The target is a flavin reductase from Propionibacteriales. Its site combines an arginine-rich helical stretch, a loop rich in proline and glycine, and a loop near the C-terminus where two arginines flank a glycine.

Target sequence: MTIHTSHPFLDPEGDRDPVRRLRGRQGATVSLWTAGDDGDRSGLTVSSWMVAGGEPGRVLALLDPDADLTEALLETGRGVVQLLAWPDRGLAEAFAGTAPAPGGPFRMAEWVDTAYGPRLDHATTWALVSLESDAPVGWSTLVTCTLDEVVVGEDHDPLVHRRGRFSPPSA

The starting design is a 68-residue minibinder: SKYIPYKLGYLFEEFDYTFLSSEYEEDEDGDDFTTYRYFEDGDGDKFVFITEYDHDKDAYYLYLEKEV

Modelled complex:
Amino acid sequence: MTIHTSHPFLDPEGDRDPVRRLRGRQGATVSLWTAGDDGDRSGLTVSSWMVAGGEPGRVLALLDPDADLTEALLETGRGVVQLLAWPDRGLAEAFAGTAPAPGGPFRMAEWVDTAYGPRLDHATTWALVSLESDAPVGWSTLVTCTLDEVVVGEDHDPLVHRRGRFSPPSA
Amino acid sequence: SKYIPYKLGYLFEEFDYTFLSSEYEEDEDGDDFTTYRYFEDGDGDKFVFITEYDHDKDAYYLYLEKEV
């Protein structure tokens, strides 16, 4: 999921970027990454991520290097990763910056404070993560985080993003 | 009234806008689409937040415009 904040006329016809089209075709289950505490909470909708098995398990993600979430994760070394469901699609847009959120996106939901950051109160599947390493990859910051705690609950209407759209639940 | 990006979403975080309505448009093939979200600020001025998806770049372009 990539967000540009520039006018499209700058490159309206110059689409020679099959790599971006490949990313769009891949699609992803949508996660929300959060970090910080009361006065300094941040979050980012993340679709470019994966889980790696091992001892410990890990999660990897391509994060926007300019996002407040990325800065907070790199500074504190801790975060919360929660899966979003179809009813969360408005929240996902707000934390992605593709929809406005007057007063900020944290006002759109209820949160539980944790030592790793705010956790979405109604999330059923989530993880507490610790930053292990980071590196630039292309236009992104690749983070590798250890899974310190994983909670897996009911998997109801998982939110999937592909080619700019959220998918409605399968029948 | 064109808005050049970077931190456009942050502008909305600091302002107390009231959401009014939204509109959605697709191209003929459904590959590209645009969402319009209309807001009113505390002074009664109206704004539209525009999100365009470009499938060739797998990217969104964001605009904030003031309505007259």
């Amino acid at each position: 999921m990539t967000i540009h904040t520039s006018h499209p006329f700058l490159d309206p016809e110059g689409d020679r970027d099959p790599v971006r089209r490949l990313r769009g075709r891949q699609g992803a289950t949508v996660s929300l990454w959060t970090a910080g505490d009361d006065g300094d909470r941040s979050g980012l909708t993340v679709s470019s991520w994966m889980v790696a098995g091992g001892e410990p398990g890990r999660v990897l993600a391509l994060l926007d290097p300019d996002a407040d979430l990325t800065e907070a994760l790199l500074e504190t070394g801790r975060g919360v990763v929660q899966l979003l469901a179809w009813p969360d699609r408005g929240l996902a847009e707000a934390f992605a910056g593709t929809a406005p959120a007057p007063g900020g996106p944290f006002r759109m939901a209820e949160w539980v404070d944790t030592a790793y950051g705010p956790r979405l109160d109604h999330a059923t599947t989530w993880a507490l993560v610790s930053l292990e390493s980071d590196a630039p990859v292309g236009w992104s910051t690749l983070v590798t985080c250890t899974l310190d705690e994983v909670v897996v609950g009911e998997d109801h209407d998982p939110l999937v993003h592909r080619r700019g759209r959220f998918s409605p639940p399968s029948a | 009234s064109k808005y050049i990006p970077y931190k456009l979403g942050y502008l909305f975080e600091e302002f107390d806008y009231t959401f009014l309505s939204s509109e959605y448009e697709e191209d003929e093939d459904g590959d590209d689409f645009t969402t319009y979200r209309y807001f009113e600020d505390g002074d009664g001025d109206k704004f539209v937040f525009i999100t365009e998806y470009d499938h060739d770049k797998d990217a969104y372009y964001l605009y904030l415009e003031k309505e007259v």

However plausible they look, all structures and binding effects here are computed, not measured.

Binder Phe12, in the helix, rests against target Pro100. Is the phenylalanine 12 to asparagine variant an improvement over the starting design? Yes, a predicted improvement, and it becomes the running best. Asn12 finds no steady partner, but the binder shifts: its Phe49 reaches target Thr98, while its Lys57 loses a salt bridge to target Asp11. The gain may come from this repositioning.

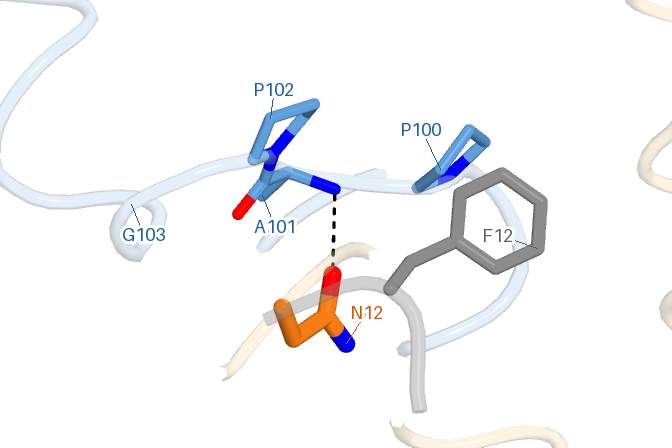
Phenylalanine 12 to asparagine near target Pro100 to Gly103, with the old side chain gray, the new one orange and target residues blue. In every panel, a dashed line is a polar contact in that particular model; the text goes by what most predictions agree on, which may be fewer bonds.

Binder Phe33, in strand 3, lies against target Gly164 and Arg165. Would phenylalanine 33 to asparagine make this a poorer binder? Yes, a far poorer one by prediction, with no reliable bound arrangement. Glycine leaves backbone exposed for a flat ring to cover, which a small polar amide probably cannot do.

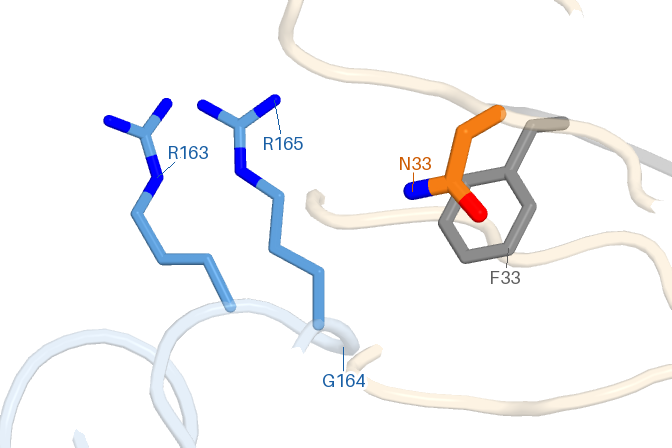
Phenylalanine 33 to asparagine beside target Arg163, Gly164 and Arg165.

Binder Asp58, in strand 5, touches target Arg20, hydrogen-bonds with Arg23 and Gly24, and forms a salt bridge with Arg23. What does aspartate 58 to glutamine do to affinity? Predicted affinity falls steeply, and the binder's placement becomes uncertain. Glutamine likely gives up the charge pairing without offering enough in return.

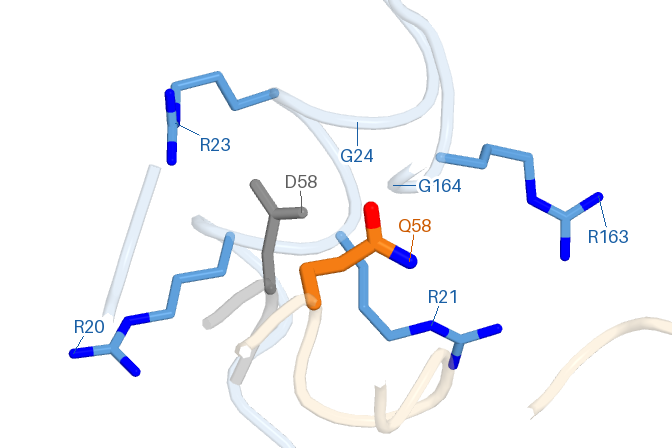
Aspartate 58 to glutamine among target Arg20, Arg23 and Gly24.

Binder Ile50, in strand 4, contacts target His4. Which direction does binding move with isoleucine 50 to lysine? Sharply downward in the prediction, leaving no well-defined complex. A flexible, charged side chain may spoil the packing against the target's N-terminal segment or unsettle the binder's own sheet.

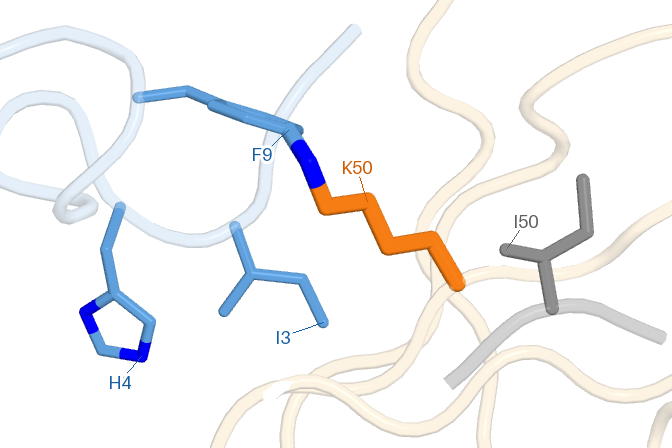
Isoleucine 50 to lysine near target Ile3, His4 and Phe9.

Binder Asp16 sits in a loop without a steady target contact. Does aspartate 16 to proline favour binding or disfavour it? Neither, the prediction suggests, so it is not kept. Proline also finds no partner, and the loop apparently tolerates its rigidity.

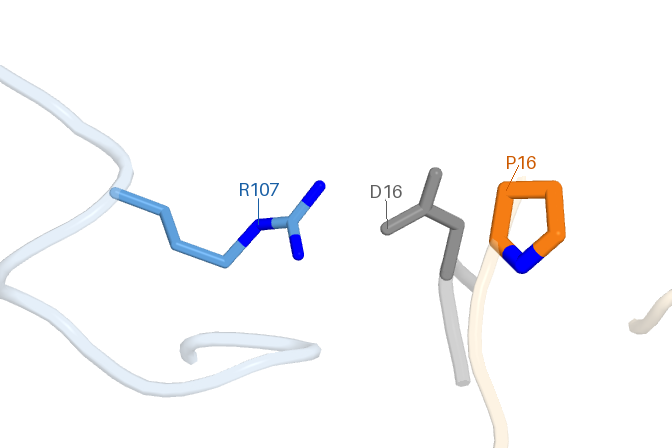
Aspartate 16 to proline, with target Arg107.

In the binder's loops, Glu14 has no lasting target contact, and His55 only grazes target Arg21 and Arg163. Does glutamate 14 to asparagine, together with histidine 55 to aspartate, improve on the running best? Yes, modelled binding improves, and both are carried forward.

Asn14 stays unengaged, while Asp55 forms a salt bridge with target Arg163. Binder Leu8 and Ala59 now touch target Thr5 and Thr2, respectively; binder Lys57 regains its bridge to Asp11, and Phe49 leaves Thr98. An acid beside arginines is a plausible cause, but neither substitution is tested alone.

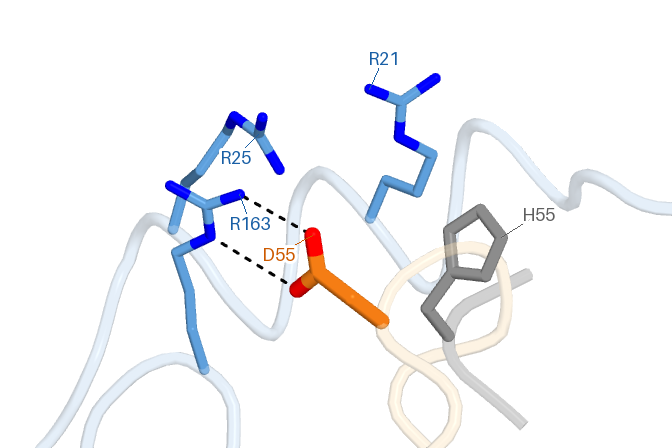
Histidine 55 to aspartate near target Arg21, Arg25 and Arg163.

Binder Tyr24, in strand 2, hydrogen-bonds to target Arg165. Suppose tyrosine 24 to aspartate were present: would the binder be poorer? No, it is predicted to be about as good, and Tyr24 stays. Asp24 makes no stable contact, though binder Phe49 returns to target Thr98. The hydrogen bond seems dispensable, perhaps because binder Glu26 also holds Arg165.

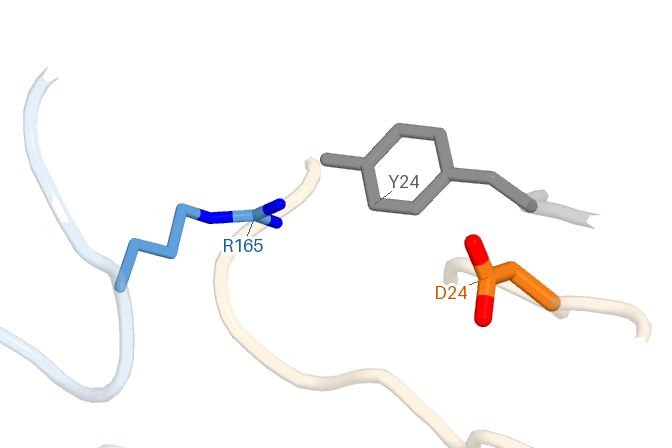
Tyrosine 24 to aspartate, with target Arg165.

Binder Tyr60, in strand 5, touches target Met1 and Thr98, hydrogen-bonds to His161 and the Gly164 backbone, and pairs its own backbone with Thr2 and His4. Nearby, binder Asp58 bridges to target Arg23. How does affinity respond to aspartate 58 to leucine plus tyrosine 60 to histidine? Computed affinity drops greatly, and no dependable complex emerges. Leucine cannot form the bridge and histidine lacks tyrosine's reach, so either could be responsible.

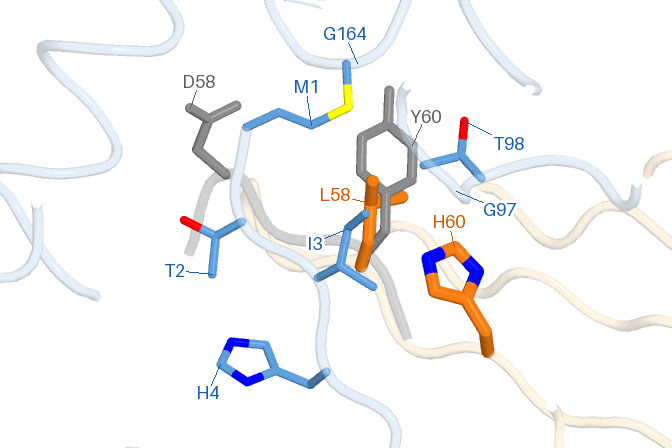
Tyrosine 60 to histidine and aspartate 58 to leucine, overlaid on the earlier design's pose, with target Met1 to His4, Thr98 and Gly164.

Binder Asp56, in a loop, forms a salt bridge with target Arg16 and a backbone hydrogen bond with Asp17. Which way does binding move with aspartate 56 to lysine plus tyrosine 60 to aspartate, which removes the ring lying against target Thr98 and Gly164? Far downward, by prediction, without a settled binding position. Repulsion between lysine and Arg16, lost aromatic packing, or both could account for it.

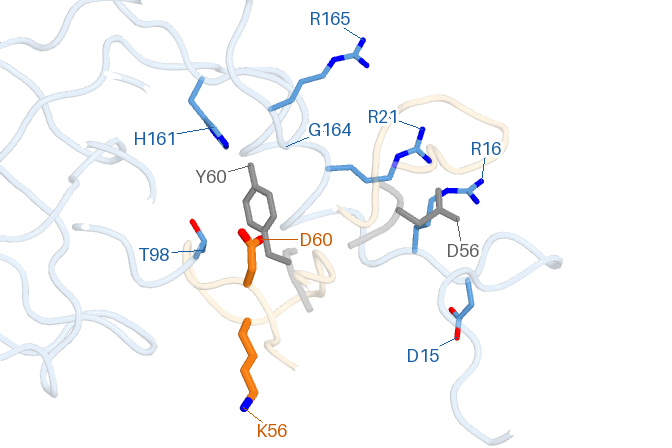
Tyrosine 60 to aspartate and aspartate 56 to lysine, with target Arg16, Thr98, His161 and Gly164.

Binder Tyr53, in strand 4, covers target Arg163 and Gly164. Binder Leu62, in strand 5, touches target Ile3 and pairs backbones with His4. Does tyrosine 53 to histidine with leucine 62 to glutamine favour binding or disfavour it? The pair strongly disfavours modelled binding, and the new contacts cannot be trusted. Both reduce nonpolar surface, a likely cost, though their shares are unknown.

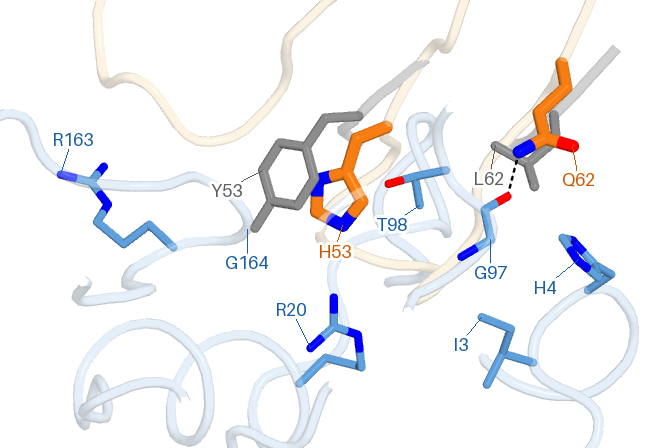
Leucine 62 to glutamine and tyrosine 53 to histidine, with target Ile3, His4, Arg163 and Gly164.

Binder Arg37, in strand 3, forms a salt bridge with target Glu93, hydrogen-bonds to the Thr98 backbone and touches Ala99. Binder Ala59, in strand 5, contacts target Thr2. Is arginine 37 to leucine with alanine 59 to lysine an improvement? No, it is a large predicted step backward, with no convincing fit. Lost polar bonds or crowding by lysine could explain it; this variant cannot separate them.

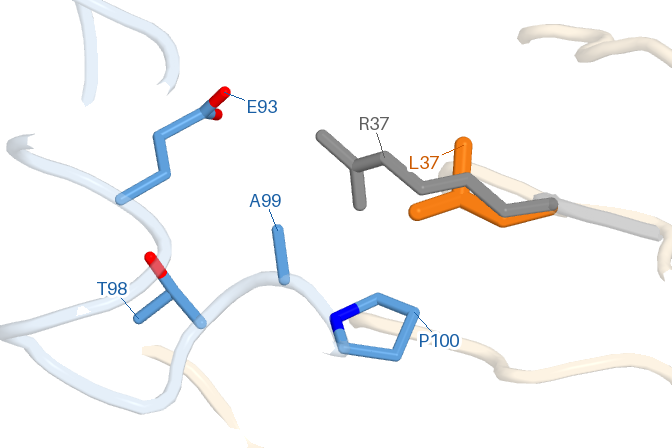
Arginine 37 to leucine, overlaid on the earlier design's pose, with target Glu93 and Thr98 to Pro100.

Suppose arginine 37 to leucine comes alone, removing the binder's partner for target Glu93. Would the binder be poorer? Yes, much poorer in the prediction, again without a reliable placement. This substitution is therefore sufficient for the damage, probably because leucine supplies neither charge nor side-chain hydrogen bonds.

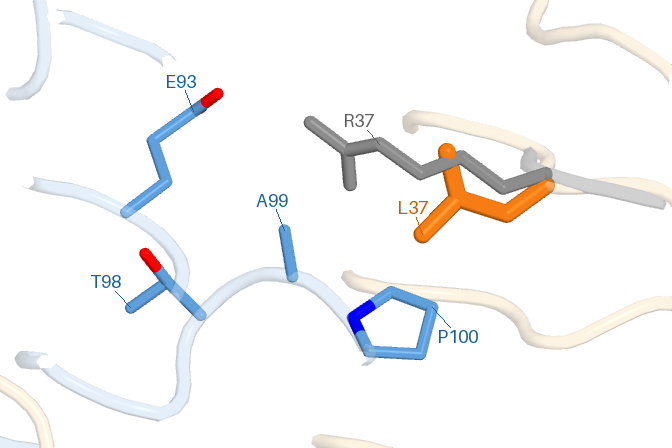
Arginine 37 to leucine on the earlier design's pose, near target Glu93, Thr98 and Ala99.

Binder Tyr17, in a loop, leans on target Pro102. What is the effect of tyrosine 17 to alanine on affinity? Predicted affinity increases greatly, making this the running best. Ala17 still touches Pro102, and binder Lys57 loses its bridge to target Asp11. These contacts do not explain the gain, though a smaller side chain might let the loop settle more easily.

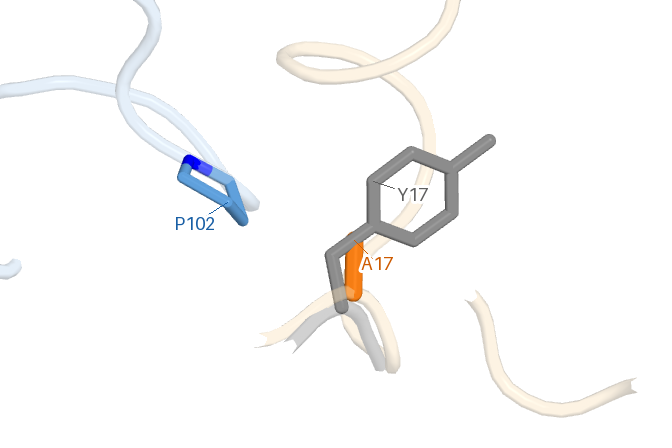
Tyrosine 17 to alanine beside target Pro102.

With Ala17 in place, binder Arg37 pairs with target Glu93 and touches Ala99. Which direction does binding move with arginine 37 to leucine in this setting? Steeply downward, as computed, with the complex poorly defined. The gain at position 17 apparently cannot compensate for losing the arginine.

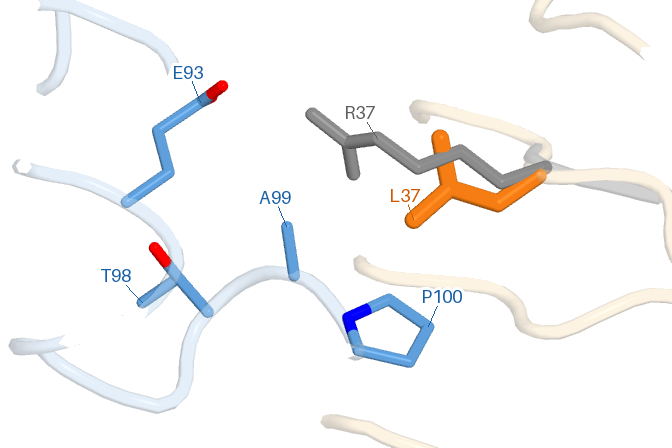
Arginine 37 to leucine, superimposed on the earlier design's pose, with target Glu93, Ala99 and Pro100.

Binder Phe39, in strand 3, sits against target Pro100 and Pro102. Does phenylalanine 39 to tyrosine favour binding or disfavour it? Neither, by prediction, so Phe39 stays. Tyrosine meets the same prolines, suggesting that the ring does the work and the hydroxyl adds little.

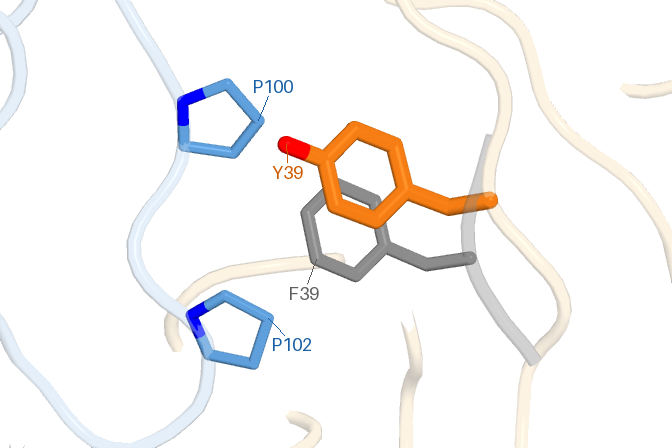
Phenylalanine 39 to tyrosine beside target Pro100 and Pro102.

Binder Asp58 still bridges to target Arg23 and contacts Arg20 and Gly24. Is aspartate 58 to tyrosine an improvement over the running best? No, predicted binding is on par, and aspartate is retained. Tyr58 spreads across target Met1, Arg20, Arg23, Gly24, His161 and Arg163 and hydrogen-bonds to His161, while binder Tyr53 gains a hydrogen bond to the Arg163 backbone. This broader contact probably repays the lost salt bridge in a way glutamine does not.

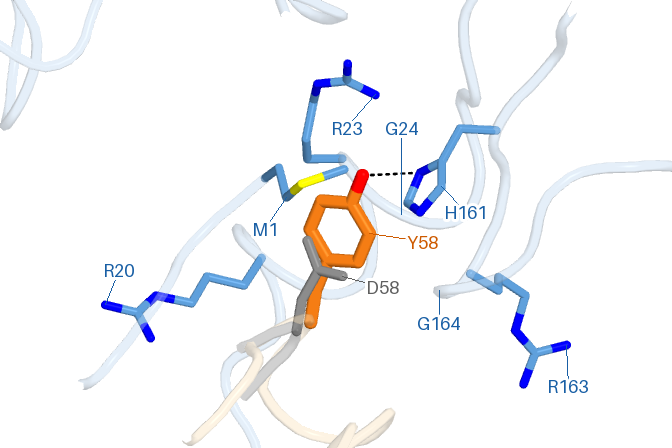
Aspartate 58 to tyrosine among target Arg20, Arg23, Gly24, His161 and Arg163.

The best design overall carries phenylalanine 12 to asparagine, glutamate 14 to asparagine, tyrosine 17 to alanine and histidine 55 to aspartate. It is predicted to bind far better than the start, with a confidently modelled interface.

Final sequence: SKYIPYKLGYLNENFDATFLSSEYEEDEDGDDFTTYRYFEDGDGDKFVFITEYDDDKDAYYLYLEKEV

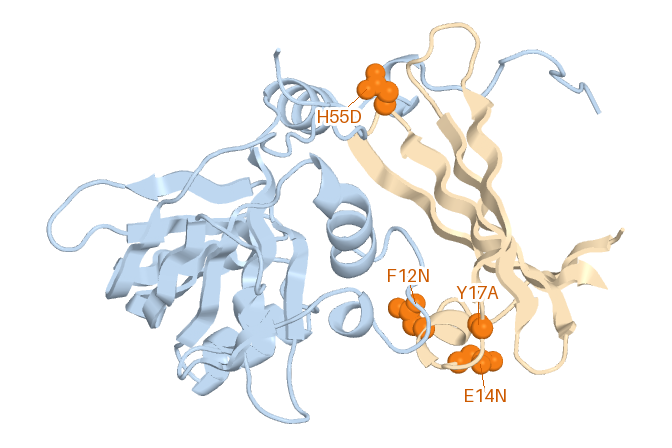
The final complex, with the target pale blue, the binder pale orange and side chains that differ from the start as orange spheres.

Against this target, the predictions favour a sheet that lays aromatic rings over the target's loops. Binder Phe33, Tyr53 and Tyr60 gather around target Gly164, and either phenylalanine or tyrosine at binder position 39 meets the prolines. Complementary charges surround these rings: binder Arg37 faces target Glu93, while binder Glu26, Asp31, Asp55, Asp56 and Asp58 face target arginines. Tyrosine is a workable alternative at position 58.

Beside the target's proline-rich loop, the predictions prefer smaller residues at binder positions 12 and 17. In the final model, Asn12 hydrogen-bonds to the backbone of target Ala101 and Gly103, and Ala17 touches Pro102. Binder positions 16 and 24 tolerate the substitutions tried. The changes to avoid are leucine at 37, asparagine at 33, lysine at 50 and glutamine at 58. Replacing Tyr53 or Tyr60, or reversing the charge of Asp56, also looks risky, though that evidence comes only from paired substitutions.